# Design review: a minibinder for a bacterial nucleotidyltransferase domain

The target is a nucleotidyltransferase domain-containing protein from Bacteria.

Target sequence: MNIDELKKRLQPVFKKHNIEKVILFGSFARGEASRRSDIDLILVQNTKLRFLDRYDDVLPSFSRALPEWDVDLLIYTPAELKKISNRHFIRQALKEGKVLYESQ

Starting binder, 70 residues: SIEEAKEDLEELKELLEKAEEGKVPKQKIKSIVMGFALKYDPDDEDIKSEDFREAIQETIKRLREALKNQ

Predicted complex (target, then binder):
Amino acid sequence: MNIDELKKRLQPVFKKHNIEKVILFGSFARGEASRRSDIDLILVQNTKLRFLDRYDDVLPSFSRALPEWDVDLLIYTPAELKKISNRHFIRQALKEGKVLYESQ
Amino acid sequence: SIEEAKEDLEELKELLEKAEEGKVPKQKIKSIVMGFALKYDPDDEDIKSEDFREAIQETIKRLREALKNQ
């Protein structure tokens, strides 16, 4: 799995679920992924769904698009991500991550 | 807001009950625990109640334990 194939497989998912921005982080973003690595994603979703309901919304679509991979999803609204963006983990993910998708 | 945090905690406790019964897919538990832990960091100044902060952390801890038992 390379980044270009990942983008291609996930394109339908991003539009379906009102995903505004997707940031790849972790071992895949660093070029250190193995066949057993998780795919780590931050999803910026423009939604009024409760925090946990967002996972029920998107996880089936990700499982169908990437059936051979475990995917770790961090799902936040734009306001939520802005609020936590100064946290060490989030700062590192945003700094070293790769933007897979950004709506307009 | 404190109201949003209370709602999220109630949802997380419901998830925990199902997870301890083995009724939640492993991938869902892992993603939610990570996302929730980052949203409600112990150093988050918007969460002023120590009892509430401890409840969040204990719930996260038990979800992580449930994940290991699967």

Every structure and every binding outcome described here was predicted by computer; none was measured in a laboratory.

## Helix 2 along D38, D72 and F51

Step 1 scored the K30R variant; the mutation was predicted to be inconsequential, and the running best stayed as it was. K30 sits on the binder's helix 2, where it formed salt bridges with the target's D38 and D72 and packed against D72. R30 made the same contacts. The likely reason for the tie is that arginine keeps the positive charge that faces these two acids.

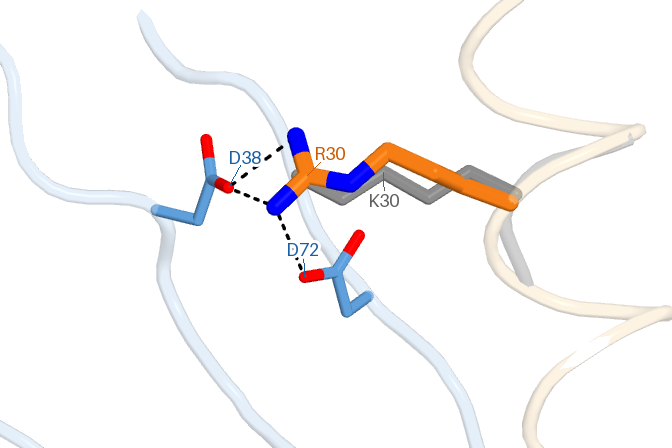
Close-up of K30R, with the old side chain in gray, the new one in orange and the target's D38 and D72 in blue. Here and below, any dashes link polar atoms that lie close in one sampled model; some don't hold up in repeat predictions, and the text doesn't count them.

Step 2 tried F36L, also on helix 2. This variant was predicted to bind the target less tightly than the running best, and F36 was kept. The phenylalanine had packed against the target's F51, and the leucine still did. What changed was the side chain itself: leucine is smaller and has no aromatic ring, which probably made for a poorer partner to F51.

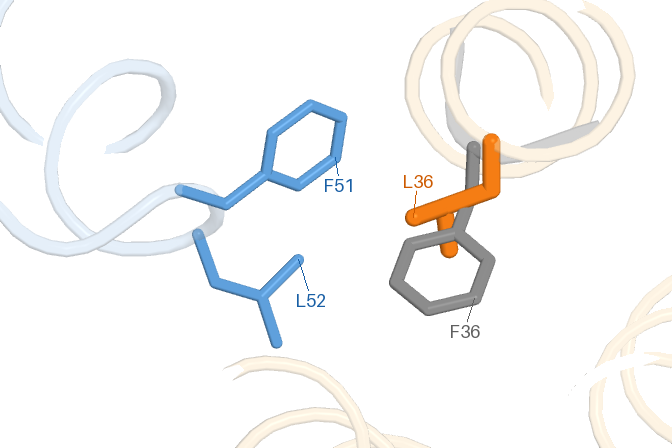
Close-up of F36L beside the target's F51 and L52.

Step 3 joined two helix 2 mutations, Q27N + S31E. According to the prediction, the double variant bound the target worse than the running best, so neither was carried forward. Q27 had hydrogen-bonded to the backbone of the target's V71, and the shorter N27 held no steady contact. S31 had packed on the target's Y55 and hydrogen-bonded to the backbone of L73. E31 kept the Y55 contact but lost that hydrogen bond and put a negative charge near D72. Either change could have hurt, and the pair does not show which mattered more.

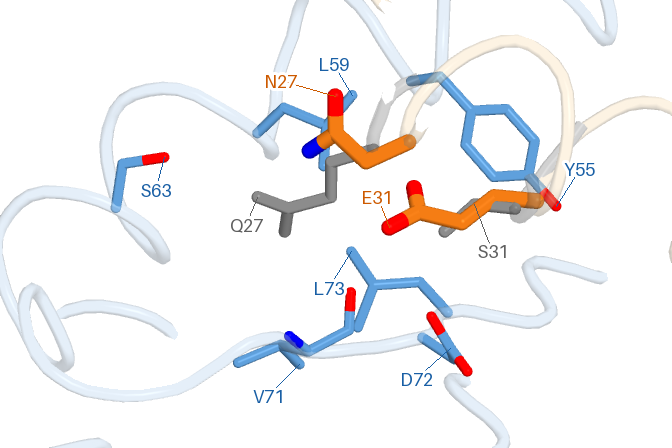
Close-up of Q27N + S31E with the target's Y55, L59, S63, V71, D72 and L73.

Step 4 returned to position 30 and scored K30E; the mutation was predicted to be detrimental, and K30 remained. Both salt bridges, to the target's D38 and D72, were gone, and E30 sat close to those same acids with a matching negative charge. Repulsion between like charges is the probable cause, and it fits with the arginine at this position having cost nothing.

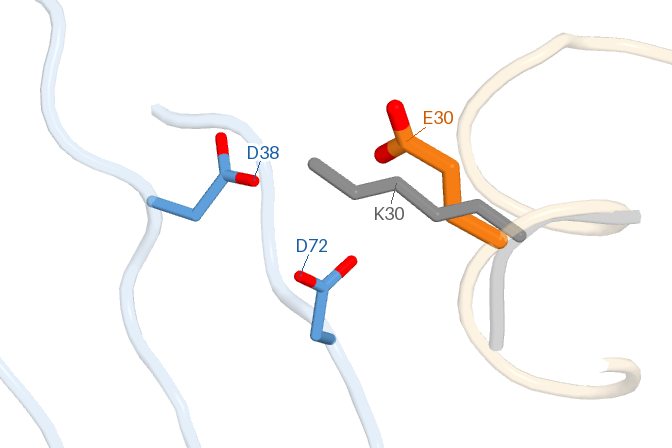
Close-up of K30E facing the target's D38 and D72.

## Helix 1 at R50, L52 and D53

Step 5 moved to helix 1 with E11Q. This variant was predicted to bind the target more tightly than the running best, and it became the new running best. E11 had a salt bridge with the target's R50, but it also lay close to D53, an acid like itself. Q11 gave up the salt bridge, still packed on R50 and L52, kept its hydrogen bond to the backbone of L52 and added one to D53. Removing the clash of charges with D53 probably outweighed the lost salt bridge.

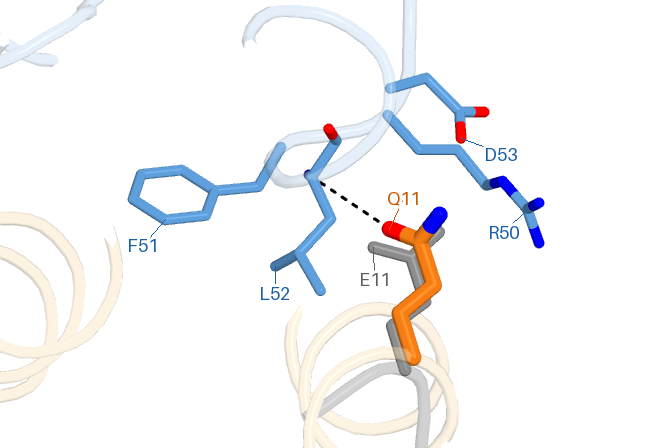
Close-up of E11Q with the target's R50, F51, L52 and D53.

## Helix 2 from V71 to F89

Step 6 joined I32Q + G35A, both on helix 2. According to the prediction, this variant bound the target better than the running best, and both mutations were carried forward. I32 had packed on the target's L52 and Y55; Q32 did the same and also hydrogen-bonded to the backbone of L52. A35 kept the backbone hydrogen bond that G35 had made to Y76, and its small side chain packed on L74. The added contacts may explain the gain, but the two mutations were not tested apart, so it cannot be assigned to either.

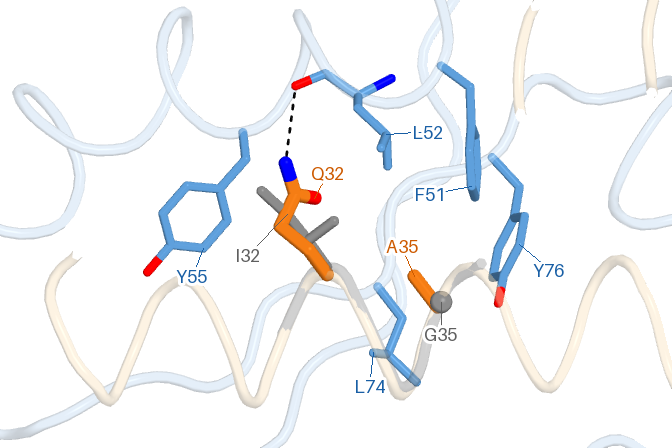
Close-up of I32Q + G35A with the target's F51, L52, Y55, L74 and Y76.

Step 7 scored K30R + L38I on the new background; the pair was predicted to be inconsequential and was not kept. R30 held the salt bridges to the target's D38 and D72. L38, near the end of helix 2, had packed on F89 and made a backbone hydrogen bond to R87. I38 did both and reached I90 as well. Each swap preserved the character of the side chain, charged in one case and greasy in the other, which probably accounts for the tie.

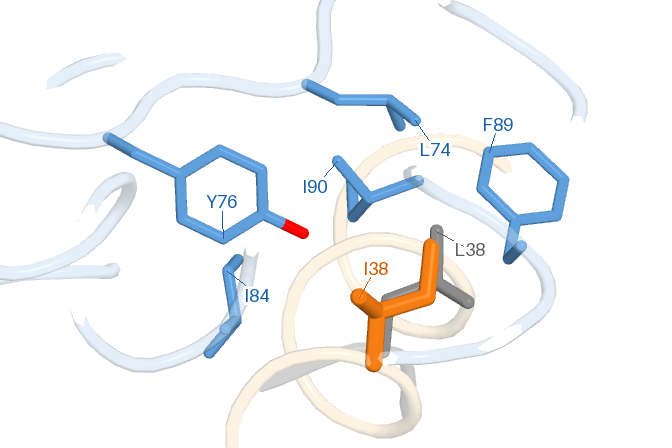
Close-up of L38I with the target's L74, Y76, I84, F89 and I90.

Step 8 tried A35V + L38K. This variant was predicted to bind the target far less tightly than the running best, and it was dropped. Before the change, A35 packed on the target's L74 and L38 on F89. The model could not place the altered binder reliably, so there are no new contacts to interpret. A bulkier side chain at 35 and a charged one facing F89 are both plausible causes, and the test did not separate them.

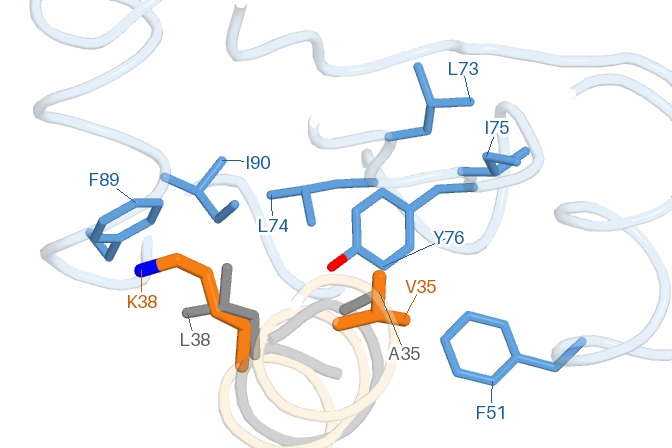
Close-up of A35V + L38K, the variant laid onto the earlier design's pose, with the target's F51, L73, L74, I75, Y76, F89 and I90.

Step 9 tested Q27E by itself. According to the prediction, it bound the target much worse than the running best, and Q27 stayed. In the running best, Q27 packed on the target's D70 and V71 and hydrogen-bonded to D72 and to the backbone of V71. E27 kept none of this. Glutamate is nearly the same size as glutamine, so the new negative charge beside D70 and D72 is the likely culprit.

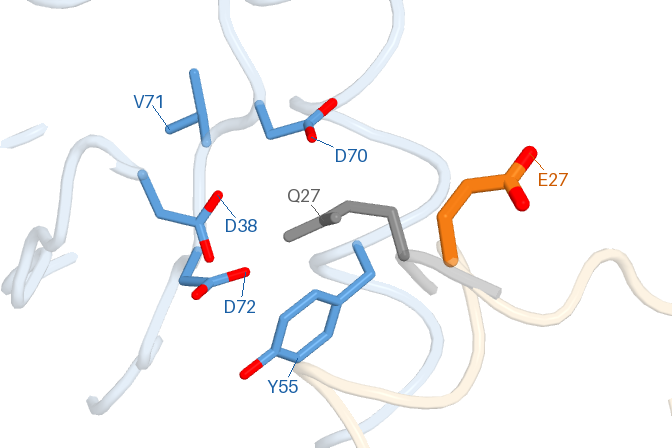
Close-up of Q27E with the target's D38, Y55, D70, V71 and D72.

## Both helices around L52 and V71

Step 10 scored Q11M + E14D, both on helix 1; the pair was predicted to be detrimental and was not adopted. Q11 had hydrogen-bonded to the target's D53 and to the backbone of F51 and L52. M11 still packed on R50 and L52 but lost every one of those hydrogen bonds, as expected of a side chain that is not polar. E14 had only grazed R50, and D14 made no steady contact. The loss at 11 looks the more serious, though the two were not separated.

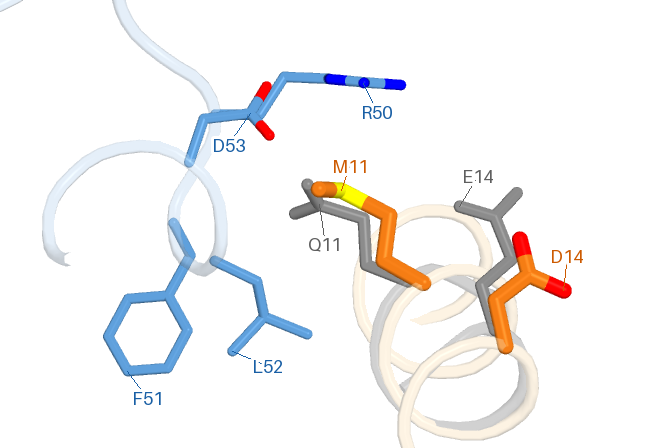
Close-up of Q11M + E14D with the target's R50, F51, L52 and D53.

Step 11 tried L15I, again on helix 1. This variant was predicted to bind the target about as tightly as the running best, which was left unchanged. L15 had no steady contact with the target, whereas I15 packed on L52. The two side chains are alike in size and greasiness, so a tie is unsurprising, and the extra contact brought no predicted benefit.

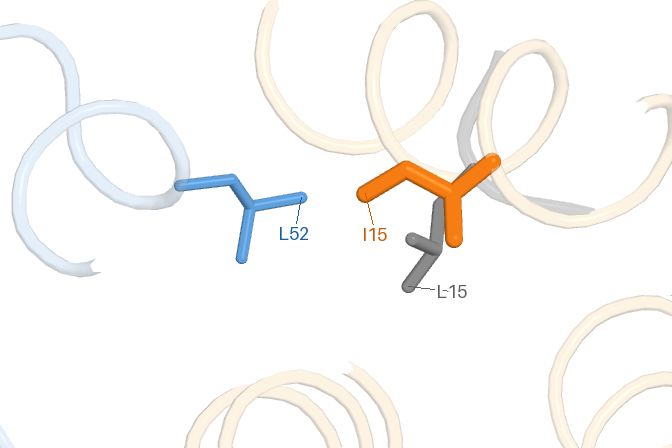
Close-up of L15I beside the target's L52.

Step 12 joined Q11Y on helix 1 with Q27V on helix 2. According to the prediction, the pair bound the target far worse than the running best, and it was rejected. Y11 kept its hold on the target's L52 but lost its contacts with R50 and D53. V27 only brushed L59 and V71, and its hydrogen bonds to D72 and the V71 backbone were gone. Valine cannot replace glutamine's polar contacts, which probably contributed, but the share due to each mutation is unknown.

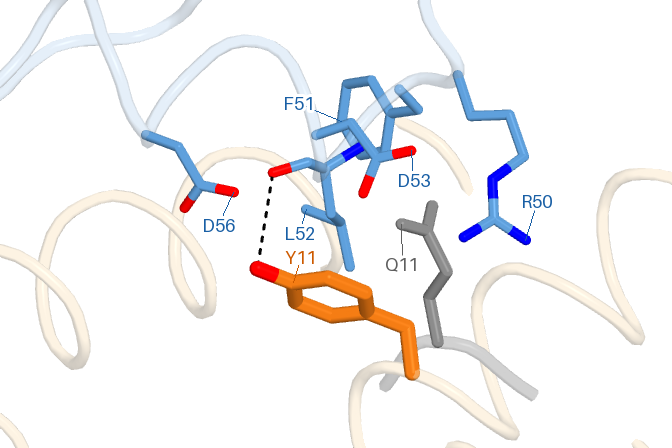
Close-up of Q11Y with the target's R50, F51, L52, D53 and D56.

## Helix 2 from D56 to R87

Step 13 scored K28I; this single mutation was predicted to be severely detrimental, and K28 was retained. K28 had packed on the target's Y55 and formed a salt bridge with D56. I28 still packed on Y55, but an uncharged side chain cannot pair with an acid. Losing that salt bridge is the probable reason for the drop.

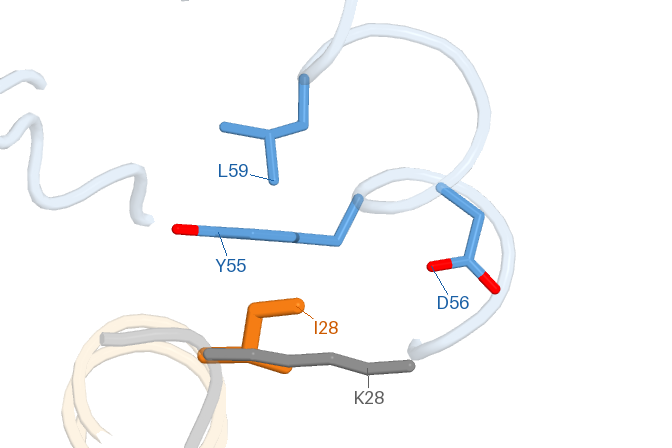
Close-up of K28I with the target's Y55, D56 and L59.

Step 14 tried E14N + Q27E. This variant was predicted to bind the target far less tightly than the running best, and neither mutation was kept. N14 made no steady contact where E14 had barely met R50. E27 again lost everything Q27 had held at D70, V71 and D72. Since Q27E alone had fared just as badly in kind, its negative charge near the target's acids probably explains much of this result too.

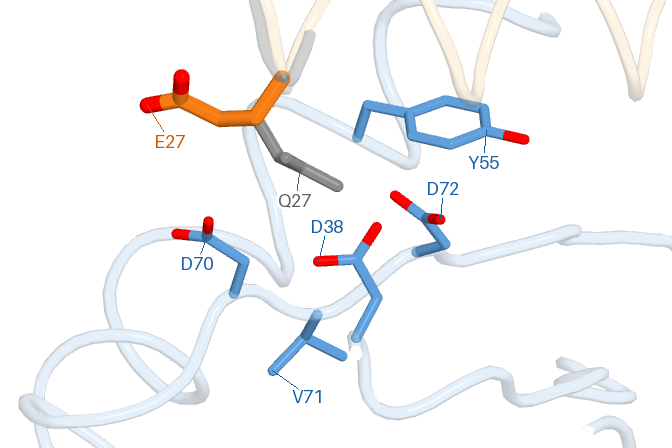
Close-up of Q27E from the E14N + Q27E variant, with the target's D38, Y55, D70, V71 and D72.

Step 15 joined E7K on helix 1 with Q27R on helix 2. According to the prediction, the variant bound the target far worse than the running best and was set aside. R27 formed salt bridges with the target's D38, D70 and D72, yet lost the hydrogen bond to the V71 backbone. K7 lost E7's slight contact with R50, whose positive charge it shares. The contacts do not fully explain so large a drop, given the salt bridges gained.

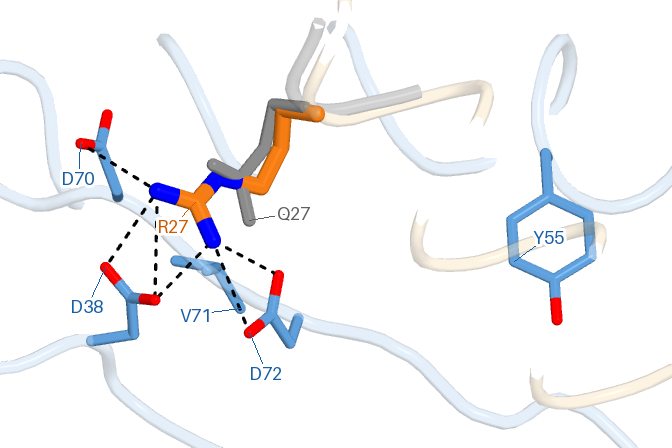
Close-up of Q27R with the target's D38, Y55, D70, V71 and D72.

Step 16 scored K30P + K39R, both on helix 2; the pair was predicted to be severely detrimental and was not carried forward. P30 had no steady contact, so the salt bridges to the target's D38 and D72 disappeared. R39 kept its salt bridge with E80 and its packing on F51, but lost a backbone hydrogen bond to R87 and came close to K83, a like charge. Proline commonly disrupts helices, which may be the larger fault, though the pair leaves this open.

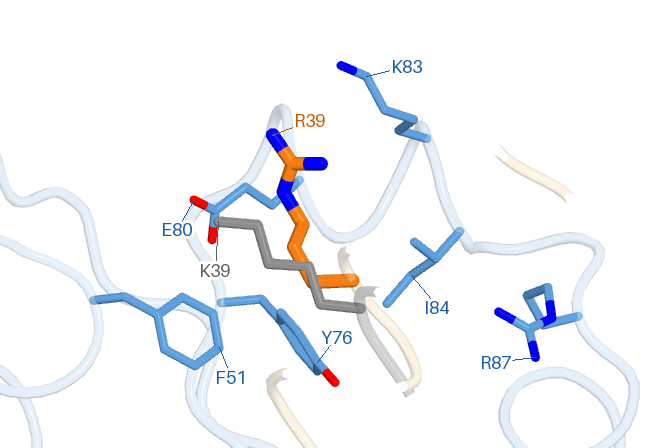
Close-up of K39R with the target's F51, Y76, E80, K83, I84 and R87.

Step 17 tried K30Q + L38V. This variant was predicted to bind the target about as tightly as the running best, so nothing changed. Q30 replaced the salt bridges to the target's D38 and D72 with hydrogen bonds. V38 lost the backbone hydrogen bond to R87 but packed on Y76, F89 and I90. Both new side chains still suited their surroundings, one polar and one greasy, which may be why the pair held level.

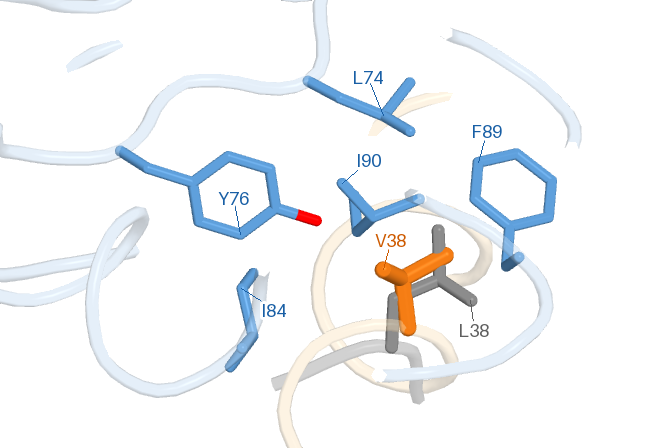
Close-up of L38V with the target's L74, Y76, I84, F89 and I90.

## The final complex

The best design carries E11Q + I32Q + G35A and is predicted to bind far better than the starting binder.

Final binder: SIEEAKEDLEQLKELLEKAEEGKVPKQKIKSQVMAFALKYDPDDEDIKSEDFREAIQETIKRLREALKNQ

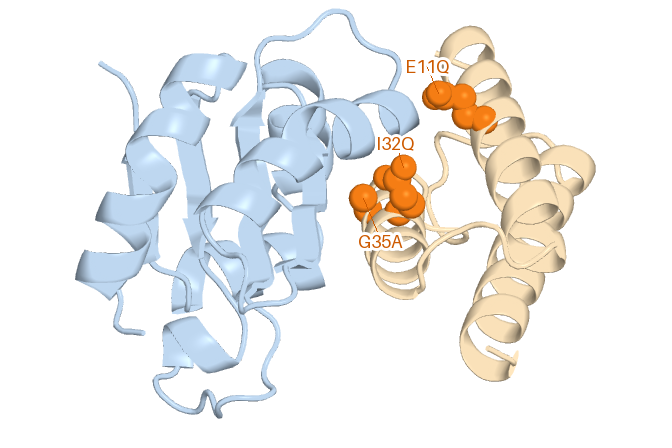
The whole final complex, with the target in pale blue, the binder in pale orange and the side chains that differ from the start as orange spheres.

## What this target wants from a binder

The predictions favor a helix 2 that matches each patch of the target in turn. Position 27 wants a neutral, polar glutamine beside D70, V71 and D72: glutamate failed alone, and asparagine, valine and arginine failed in company. Position 28 wants a positive charge for D56. Position 30 accepts lysine or arginine opposite D38 and D72, and glutamine held up alongside L38V; glutamate should be avoided, and proline is suspect.

Further along, position 36 favors an aromatic side chain against F51. Position 38 tolerates leucine, isoleucine or valine near F89, while lysine is doubtful. Q32 and A35 are worth keeping together, since only their joint benefit was seen, and valine at 35 is a risk.

On helix 1, position 11 favors glutamine, which can hydrogen-bond near D53 without adding a negative charge. Methionine and tyrosine did worse there, though never tested alone. Position 15 matters little between leucine and isoleucine. The broadest caution is to keep new negative charges away from D38, D53, D70 and D72.